The target is the bacterial CRISPR system Cms protein Csm2, with the sequence: MPNGRHRGGHGGNRVGPGIPNPRPVRYYTDDGRLDPALVDELAQKRAEEFRALKSTQLRRFFDEVQAIRRQWELEAGKGKDPDEAFSEVRARFAMLKARGVYAKGRMRREIPDAFVQFLVDHVHAVKTARDFQAFLRHFEAVVAFHKYLARE

The starting design is an 83-residue minibinder with the sequence: DEFDEFYDFEELSEMAKEFIELVKKNISKDNLEDLFEIYSILRIAVFSFIANSDDDEEDEELFELMEKMREAVKEVKEKFAKQ

In silico complex, binder last:
Amino acid sequence: MPNGRHRGGHGGNRVGPGIPNPRPVRYYTDDGRLDPALVDELAQKRAEEFRALKSTQLRRFFDEVQAIRRQWELEAGKGKDPDEAFSEVRARFAMLKARGVYAKGRMRREIPDAFVQFLVDHVHAVKTARDFQAFLRHFEAVVAFHKYLARE
Amino acid sequence: DEFDEFYDFEELSEMAKEFIELVKKNISKDNLEDLFEIYSILRIAVFSFIANSDDDEEDEELFELMEKMREAVKEVKEKFAKQ
Repeated sequence: MPNGRHRGGHGGNRVGPGIPNPRPVRYYTDDGRLDPALVDELAQKRAEEFRALKSTQLRRFFDEVQAIRRQWELEAGKGKDPDEAFSEVRARFAMLKARGVYAKGRMRREIPDAFVQFLVDHVHAVKTARDFQAFLRHFEAVVAFHKYLARE
Repeated sequence: DEFDEFYDFEELSEMAKEFIELVKKNISKDNLEDLFEIYSILRIAVFSFIANSDDDEEDEELFELMEKMREAVKEVKEKFAKQ
């Protein structure tokens, strides 16, 4: 069936209208350690970029990520290795992008472009359970910095 | 692992204060990688606590300690940047 001259998968090199292209993300340094920028200057920069996002909106996405983490941990507790466990939550994790795009469509002035970009980048970049763990640490730091900025 | 441990406010506050004192007293060039790794681990633990906290006073104290840790680490980096 040679109808694959351009298959156009849902995960192809095309991004739908209003959805930004993902940017590269580095979770680990060459020596295998968590990139320290993820819990320092990069997390601060992300929080500043979507400072206008209300804390209640950020909390909804953070709470969903924490629910995904709990489901992943439950699957791993069944004896699956971490990547098998992550495969069970991969679709739920990918839905963060759809949720962000939908929220932007409904609340254009309240959802910064930078926040949609943040979700797009990480949904694309997280491939393994190890990437997911790095993302979890990064997002916790982003939430903490955003909370700090809200003091002003 | 150390990322899976849960620390309460008093433990984190004490760990941050101890880190600040460690940096002030006894840092050599040979210890820098260990210092920066400890700093990263401690930041992760503190941010995880703050992200899940509903206590503004505890959050405020931890942010102040984080700022002091950042300044202490900055001074160490500047000290050894000439070497």

The site is mostly helical. Target residues Val39, Ala141, Ala144, Phe145 and Tyr148 offer a largely nonpolar surface, accompanied by the charges of Asp40, Arg137, Glu140, Lys147 and Arg151, and the binder meets them chiefly with its second and third helices. All structures and binding effects described here are computed predictions, and none has been measured. Each trial makes substitutions in the parent, the best binder up to that point.

The first trial puts aspartate in place of Glu60, a third-helix residue that forms a salt bridge with target Arg151. By the score, the variant is level with the parent, which is retained. Asp60 keeps the bridge and lies against the arginine, so the shorter acid apparently has enough reach.

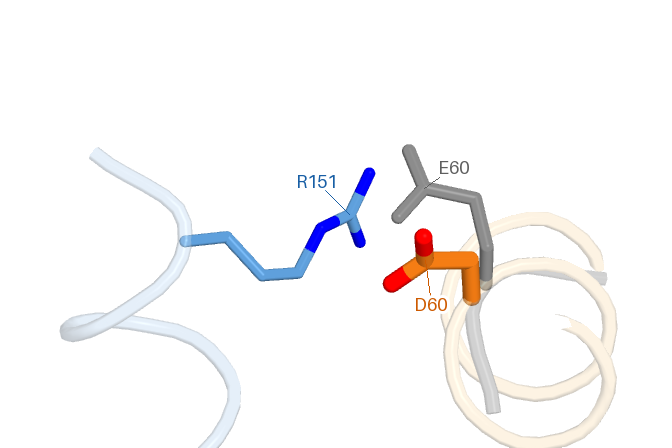
Aspartate in place of Glu60 beside target Arg151, with the old side chain gray, the new one orange and the target's residues blue. The close-ups each come from a single predicted structure, whose polar contacts are dashed; only those that persist from model to model count as bonds in the text.

The second trial has alanine in place of Asp59, the salt-bridge partner of target Lys147. The score hardly moves, and the parent stands. Ala59 rests on target Tyr148, and although the binder loses backbone hydrogen bonds to Lys147, its Asp56 now pairs with that lysine, which may compensate.

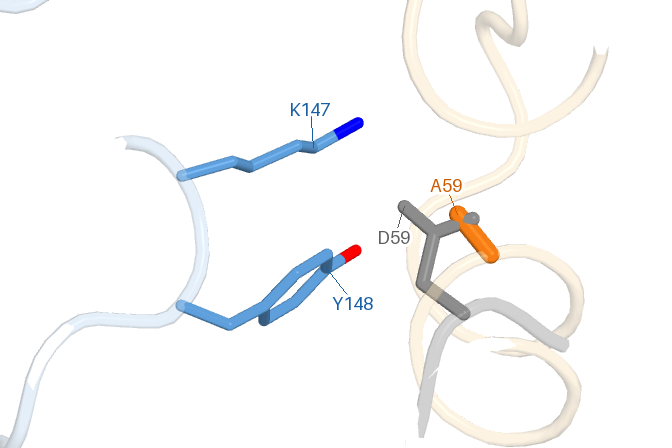
Alanine in place of Asp59, with target Lys147 and Tyr148.

In the third trial, threonine stands in place of Ser40, which grazes target Pro36 and Val39 from the second helix. This variant is superior by the score and becomes the parent. Thr40 touches the same pair just as lightly. An added methyl group could suit these nonpolar neighbours, but the contacts do not explain the gain.

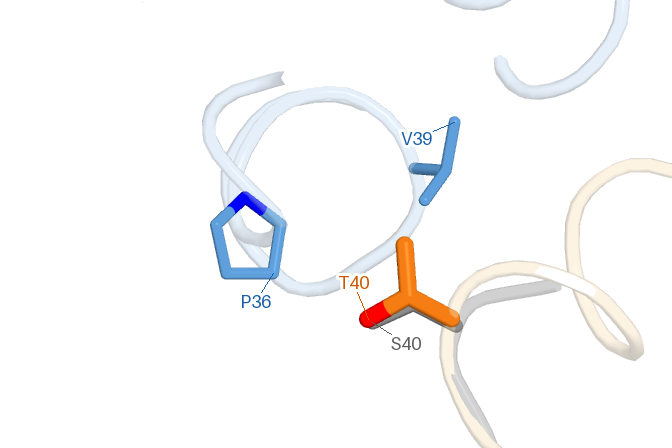
Threonine in place of Ser40, with target Pro36 and Val39.

The fourth trial combines lysine in place of Phe6, methionine in place of Arg43 and asparagine in place of Asp59. Phe6 has no stable target contact, Arg43 pairs with target Asp40 and hydrogen-bonds to the Val39 backbone, and Asp59 pairs with target Lys147. The combination is superior by the score, and all three substitutions are carried forward. Lys6 stays out of the interface, while Met43 and Asn59 only brush the former partners. Elsewhere, binder Tyr39 gains a hydrogen bond to target Asp40, and binder Asn52 and Phe63 settle against target Phe62 and Lys147, respectively. The lost salt bridges seem dispensable, though no single substitution can be credited.

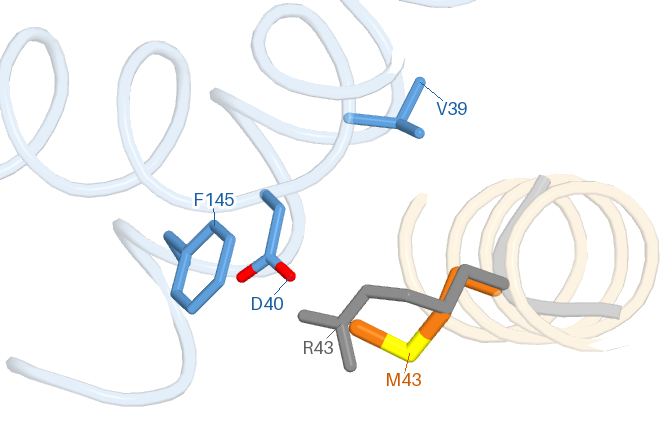
Methionine in place of Arg43, with target Val39, Asp40 and Phe145.

The fifth trial puts lysine in place of Tyr39, which hydrogen-bonds to target Asp40, and tyrosine in place of Glu67, which lies against target Tyr148 and hydrogen-bonds to it. By the score the result is far inferior, and it is discarded. No reliable arrangement of the complex is predicted. Losing those hydrogen bonds or crowding Tyr148 with another ring could be responsible.

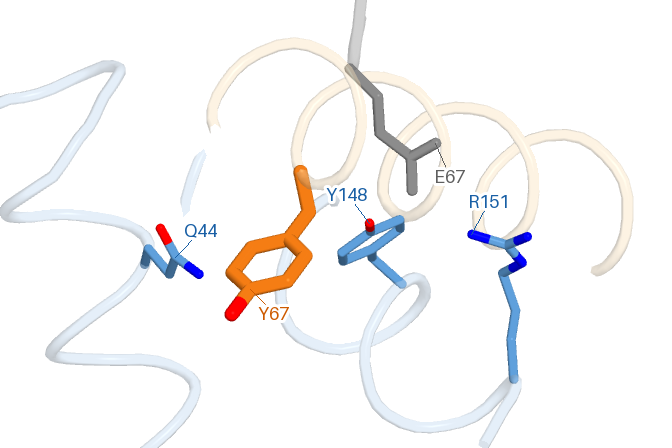
Tyrosine in place of Glu67, overlaid on the parent's pose, with target Gln44, Tyr148 and Arg151.

The sixth trial introduces aspartate in place of Ile44, which sits against target Val39 and Arg137. The variant proves inferior by the score and is dropped. Asp44 forms a salt bridge with Arg137, but it loses Val39 and brings its negative charge close to target Glu140. Repulsion and the loss of nonpolar contact probably outweigh the new ion pair.

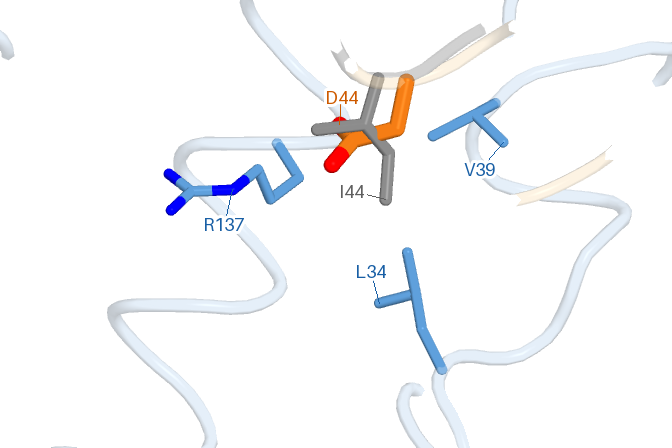
Aspartate in place of Ile44, with target Leu34, Val39 and Arg137.

The seventh trial has threonine in place of Ser48, glutamine in place of Met66 and lysine in place of Arg70. Ser48 hydrogen-bonds to target Glu140, and Met66 touches target Tyr148. Arg70 forms a salt bridge with target Asp40, hydrogen-bonds to Gln44 and lies on Phe145. The parent remains far superior by the score. Thr48 and Lys70 preserve the polar interactions, but Lys70 no longer meets Phe145 and Gln66 has no lasting contact. Reduced packing against the target's aromatic rings is a plausible cause, although the branched threonine may also contribute.

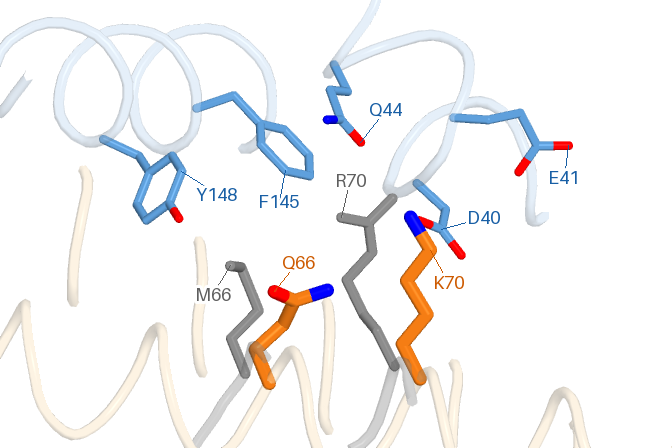
Lysine in place of Arg70 and glutamine in place of Met66, with target Asp40, Glu41, Gln44, Phe145 and Tyr148.

The eighth trial puts leucine in place of Phe47, which covers target Ala141, Ala144 and Phe145, and lysine in place of Glu60, the partner of target Arg151. Superior by the score, this variant becomes the parent. Leu47 keeps the ring's contacts and adds target Val39, while Lys60 gives up the salt bridge and lies on target Tyr148. Binder Met43 now sits more closely on target Val39 and Asp40, and binder Asp56 hydrogen-bonds to Tyr148. The smaller leucine may let the helix seat better, but its effect cannot be separated from that of the charge reversal.

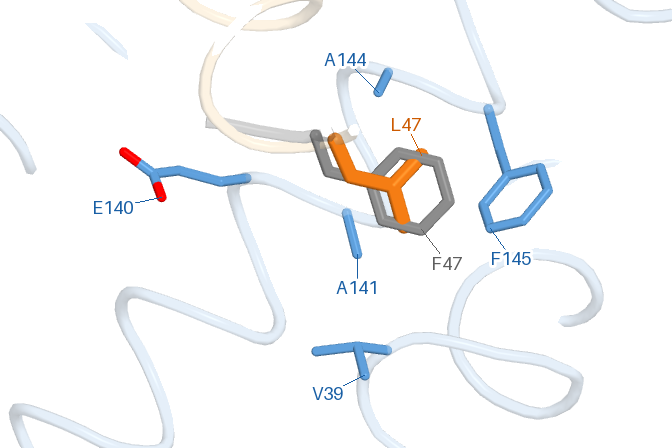
Leucine in place of Phe47, with target Val39, Glu140, Ala141, Ala144 and Phe145.

In the ninth trial, phenylalanine stands in place of Leu47 on that same nonpolar patch, and alanine in place of Asn59, which now touches target Tyr148. The pair is far inferior by the score and is not kept. The variant cannot be placed on the target with confidence. Earlier parents carry Phe47, and Ala59 is neutral in the second trial, so the effect of these residues seems to depend on the surrounding sequence.

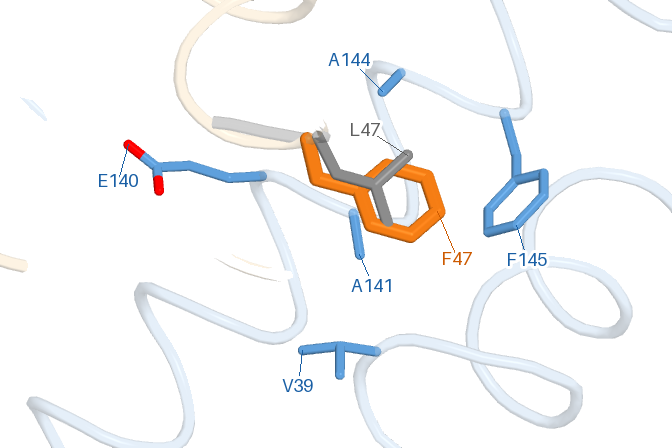
Phenylalanine in place of Leu47, overlaid on the parent's pose, with target Val39, Glu140, Ala141, Ala144 and Phe145.

The tenth trial has tyrosine in place of Phe3, a loop residue without stable target contact, and histidine in place of Tyr39, which touches and hydrogen-bonds to target Asp40. The score is essentially unchanged, and the parent stays. Tyr3 reaches target Leu34 and Arg137, whereas His39 only skims Asp40. Gain and loss may cancel, or both may be small.

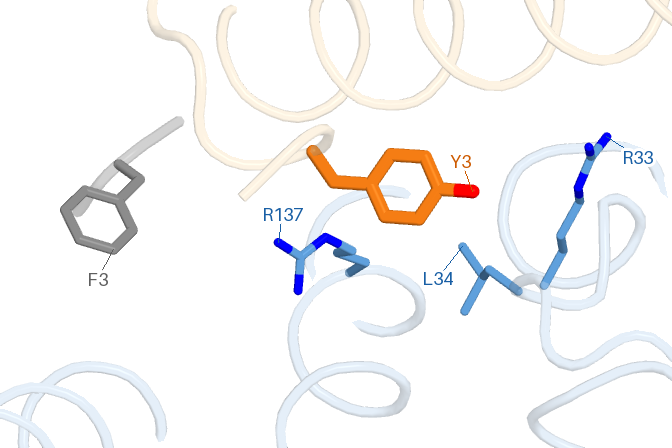
Tyrosine in place of Phe3, with the parent overlaid on the new pose, beside target Arg33, Leu34 and Arg137.

The eleventh trial repeats tyrosine in place of Phe3 and histidine in place of Tyr39, adding phenylalanine in place of Leu32, which lies outside the interface. This variant is also comparable to the parent by the score and does not replace it. Tyr3 meets target Leu34, His39 again skims target Asp40, and Phe32 finds no partner, which probably explains why it adds nothing.

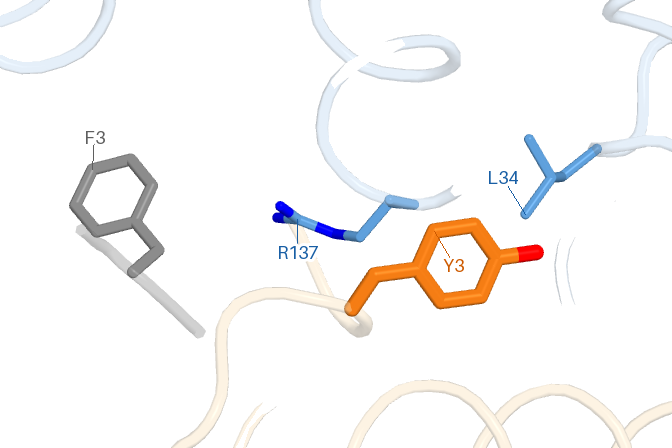
Tyrosine in place of Phe3, with the parent overlaid on the new pose, beside target Leu34 and Arg137.

The twelfth trial puts valine in place of Ile44, now against target Leu34, Val39 and Arg137, and glutamine in place of Arg70, which engages target Asp40, Gln44 and Phe145. Neither design is clearly superior by the score, so the parent is retained. Val44 keeps Val39 and Arg137, binder Phe3 takes over Leu34, and Gln70 holds only a hydrogen bond to Asp40. A smaller nonpolar residue thus seems acceptable at position 44. Arginine is not indispensable at position 70 either, suggesting that its lost Phe145 contact does not alone explain the seventh trial.

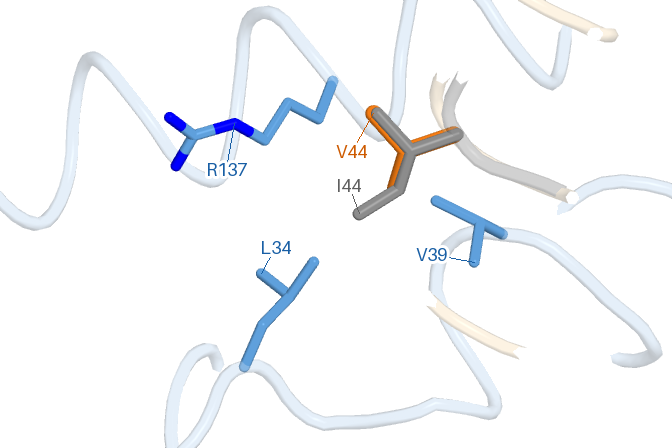
Valine in place of Ile44, with target Leu34, Val39 and Arg137.

The thirteenth trial brings aspartate in place of Met43, aspartate in place of Ser48 and glutamate in place of Phe63. Met43 rests on target Val39 and Asp40, Ser48 hydrogen-bonds to target Glu140, and Phe63 lies against target Phe145 and Tyr148. By the score this design is inferior by a wide margin, and it is rejected. No dependable model of the complex emerges. In the parent's geometry, the acids would face Asp40, Glu140 and an aromatic surface, so repulsion and the cost of burying charge are likely causes.

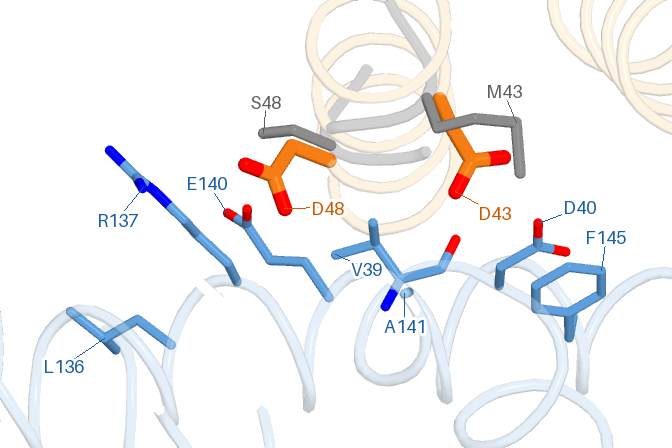
Aspartate in place of both Ser48 and Met43, overlaid on the parent's pose, with target Val39, Asp40, Leu136, Arg137, Glu140, Ala141 and Phe145.

The fourteenth trial has phenylalanine in place of Asp56, which hydrogen-bonds to target Tyr148, and methionine in place of Arg70, the partner of target Asp40, Gln44 and Phe145. The outcome is far inferior by the score, leaving the parent unchanged. The variant's position on the target is uncertain. Neither new side chain can reproduce the old polar bonds, and since the Gln70 variant is tolerated, a hydrogen-bond donor facing Asp40 may matter. Phe56 could equally be at fault.

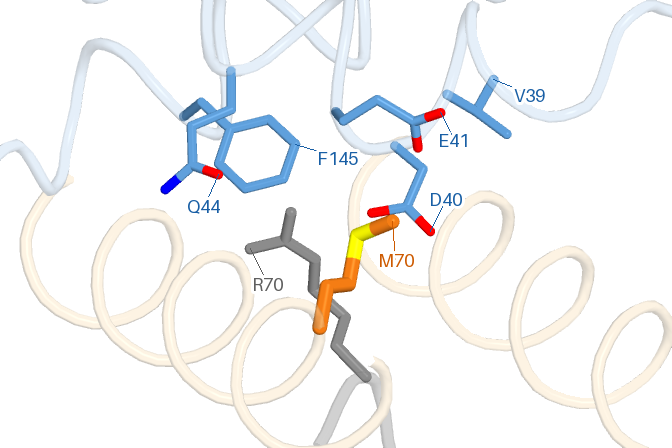
Methionine in place of Arg70, overlaid on the parent's pose, with target Val39, Asp40, Glu41, Gln44 and Phe145.

The fifteenth trial puts phenylalanine in place of Ala51, which contacts target Phe62, Glu140 and Val143. This one substitution makes the design far inferior by the score, and it is set aside. The prediction yields no trustworthy bound arrangement. Most likely, a space that fits a methyl group cannot take an aromatic ring without pushing the helix away.

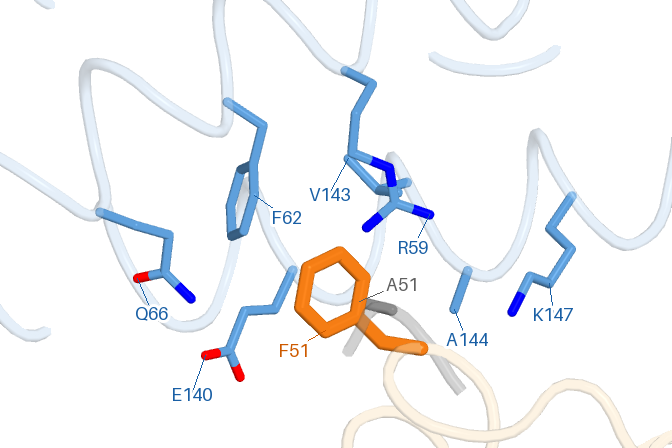
Phenylalanine in place of Ala51, with target Arg59, Phe62, Gln66, Glu140, Val143, Ala144 and Lys147.

In the sixteenth trial, valine stands in place of Ile27, a loop residue with no persistent target contact. The two designs are about equal by the score, and the parent is kept. Val27 likewise stays clear of the target, so the missing carbon presumably matters little.

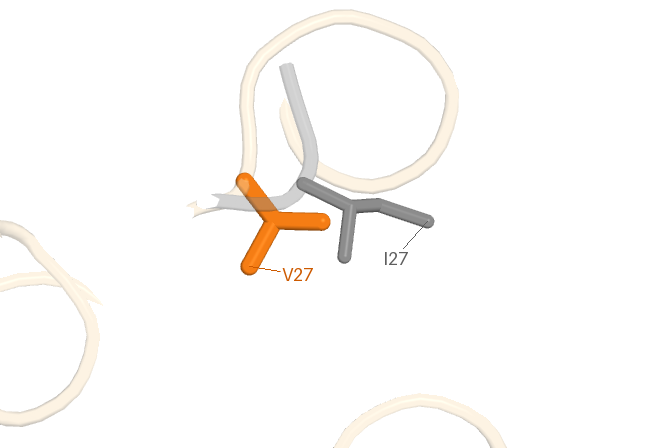
Valine in place of Ile27, with no target residue near enough to be drawn.

The seventeenth trial combines phenylalanine in place of Leu32, valine in place of Ile44 and threonine in place of Asn52. Leu32 is outside the interface, Ile44 meets target Leu34, Val39 and Arg137, and Asn52 touches target Phe62 and hydrogen-bonds to Glu140. The score shows no appreciable difference, and the parent remains. Phe32 makes no stable contact, Val44 again yields Leu34 to binder Phe3, and Thr52 keeps only Phe62. The hydrogen bond from position 52 appears expendable here, perhaps offset by new packing of binder Phe36 on target Pro36.

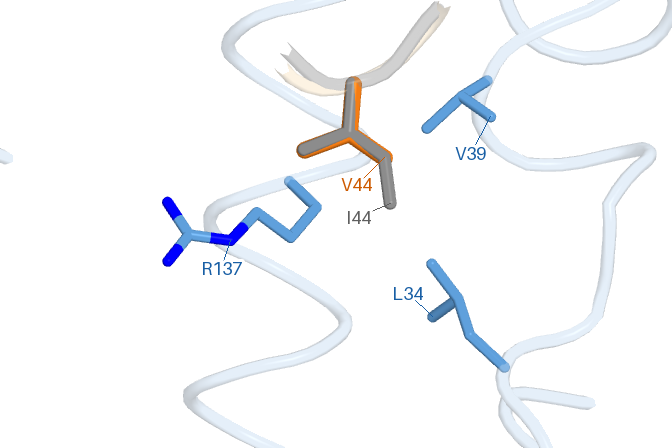
Valine in place of Ile44, with target Leu34, Val39 and Arg137.

The eighteenth trial has tyrosine in place of Ile50 and valine in place of Lys60. Both old residues touch target Tyr148, and Ile50 also contacts target Ala144 and makes a backbone hydrogen bond to Lys147. By the score the variant is far inferior, and it is not adopted. Tyr50 keeps those contacts and adds packing on Lys147, but Val60 merely grazes target Arg151, and binder positions 56, 59 and 60 all lose Tyr148. Either substitution might have loosened the third helix from that ring.

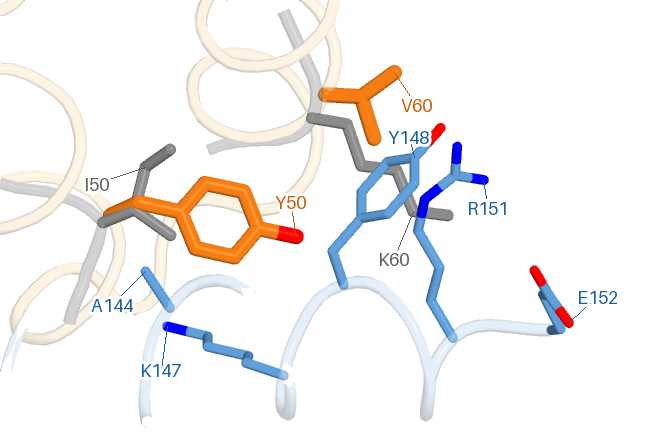
Tyrosine in place of Ile50 and valine in place of Lys60, with target Ala144, Lys147, Tyr148, Arg151 and Glu152.

The best design overall comes from the eighth trial and differs from the start by Lys6, Thr40, Met43, Leu47, Asn59 and Lys60. It is far superior to the starting design by the score, and its interface is predicted with confidence.

Its sequence is: DEFDEKYDFEELSEMAKEFIELVKKNISKDNLEDLFEIYTILMIAVLSFIANSDDDEENKELFELMEKMREAVKEVKEKFAKQ

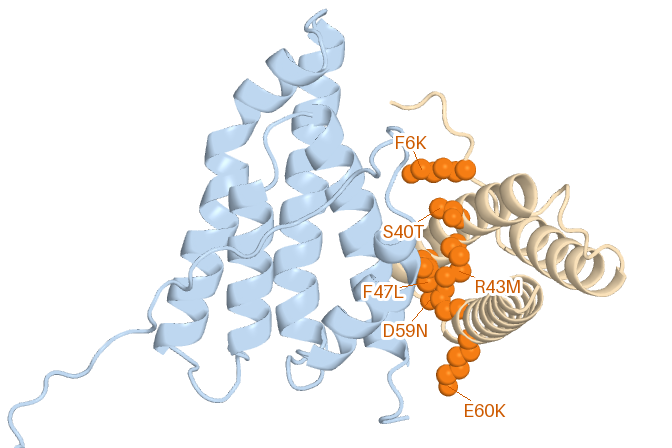
The whole final complex, with the target pale blue, the binder pale orange and the side chains that differ from the start as orange spheres.

For this target, the predictions favor a second helix with moderately sized nonpolar side chains. Binder Met43, Ile44, Leu47 and Ile50 cover the target surface around Leu34, Val39, Ala141, Ala144 and Phe145, with valine tolerated at position 44. Threonine is preferred to serine at binder position 40, and alanine is strongly preferred to a bulky ring at 51. On the third helix, the favored arrangement gathers binder Asp56, Asn59, Lys60 and Phe63 around target Tyr148. It also retains hydrogen-bond donors at binder positions 48 and 70, facing target Glu140 and Asp40, although the evidence for these features comes from combined substitutions.

The predictions disfavor new acids near the target's own, bulk at binder position 51 and combinations that draw the third helix off target Tyr148. The starting salt bridges from binder positions 43, 59 and 60 can all be given up, which suggests that predicted binding here depends more on close fit than on ion pairs.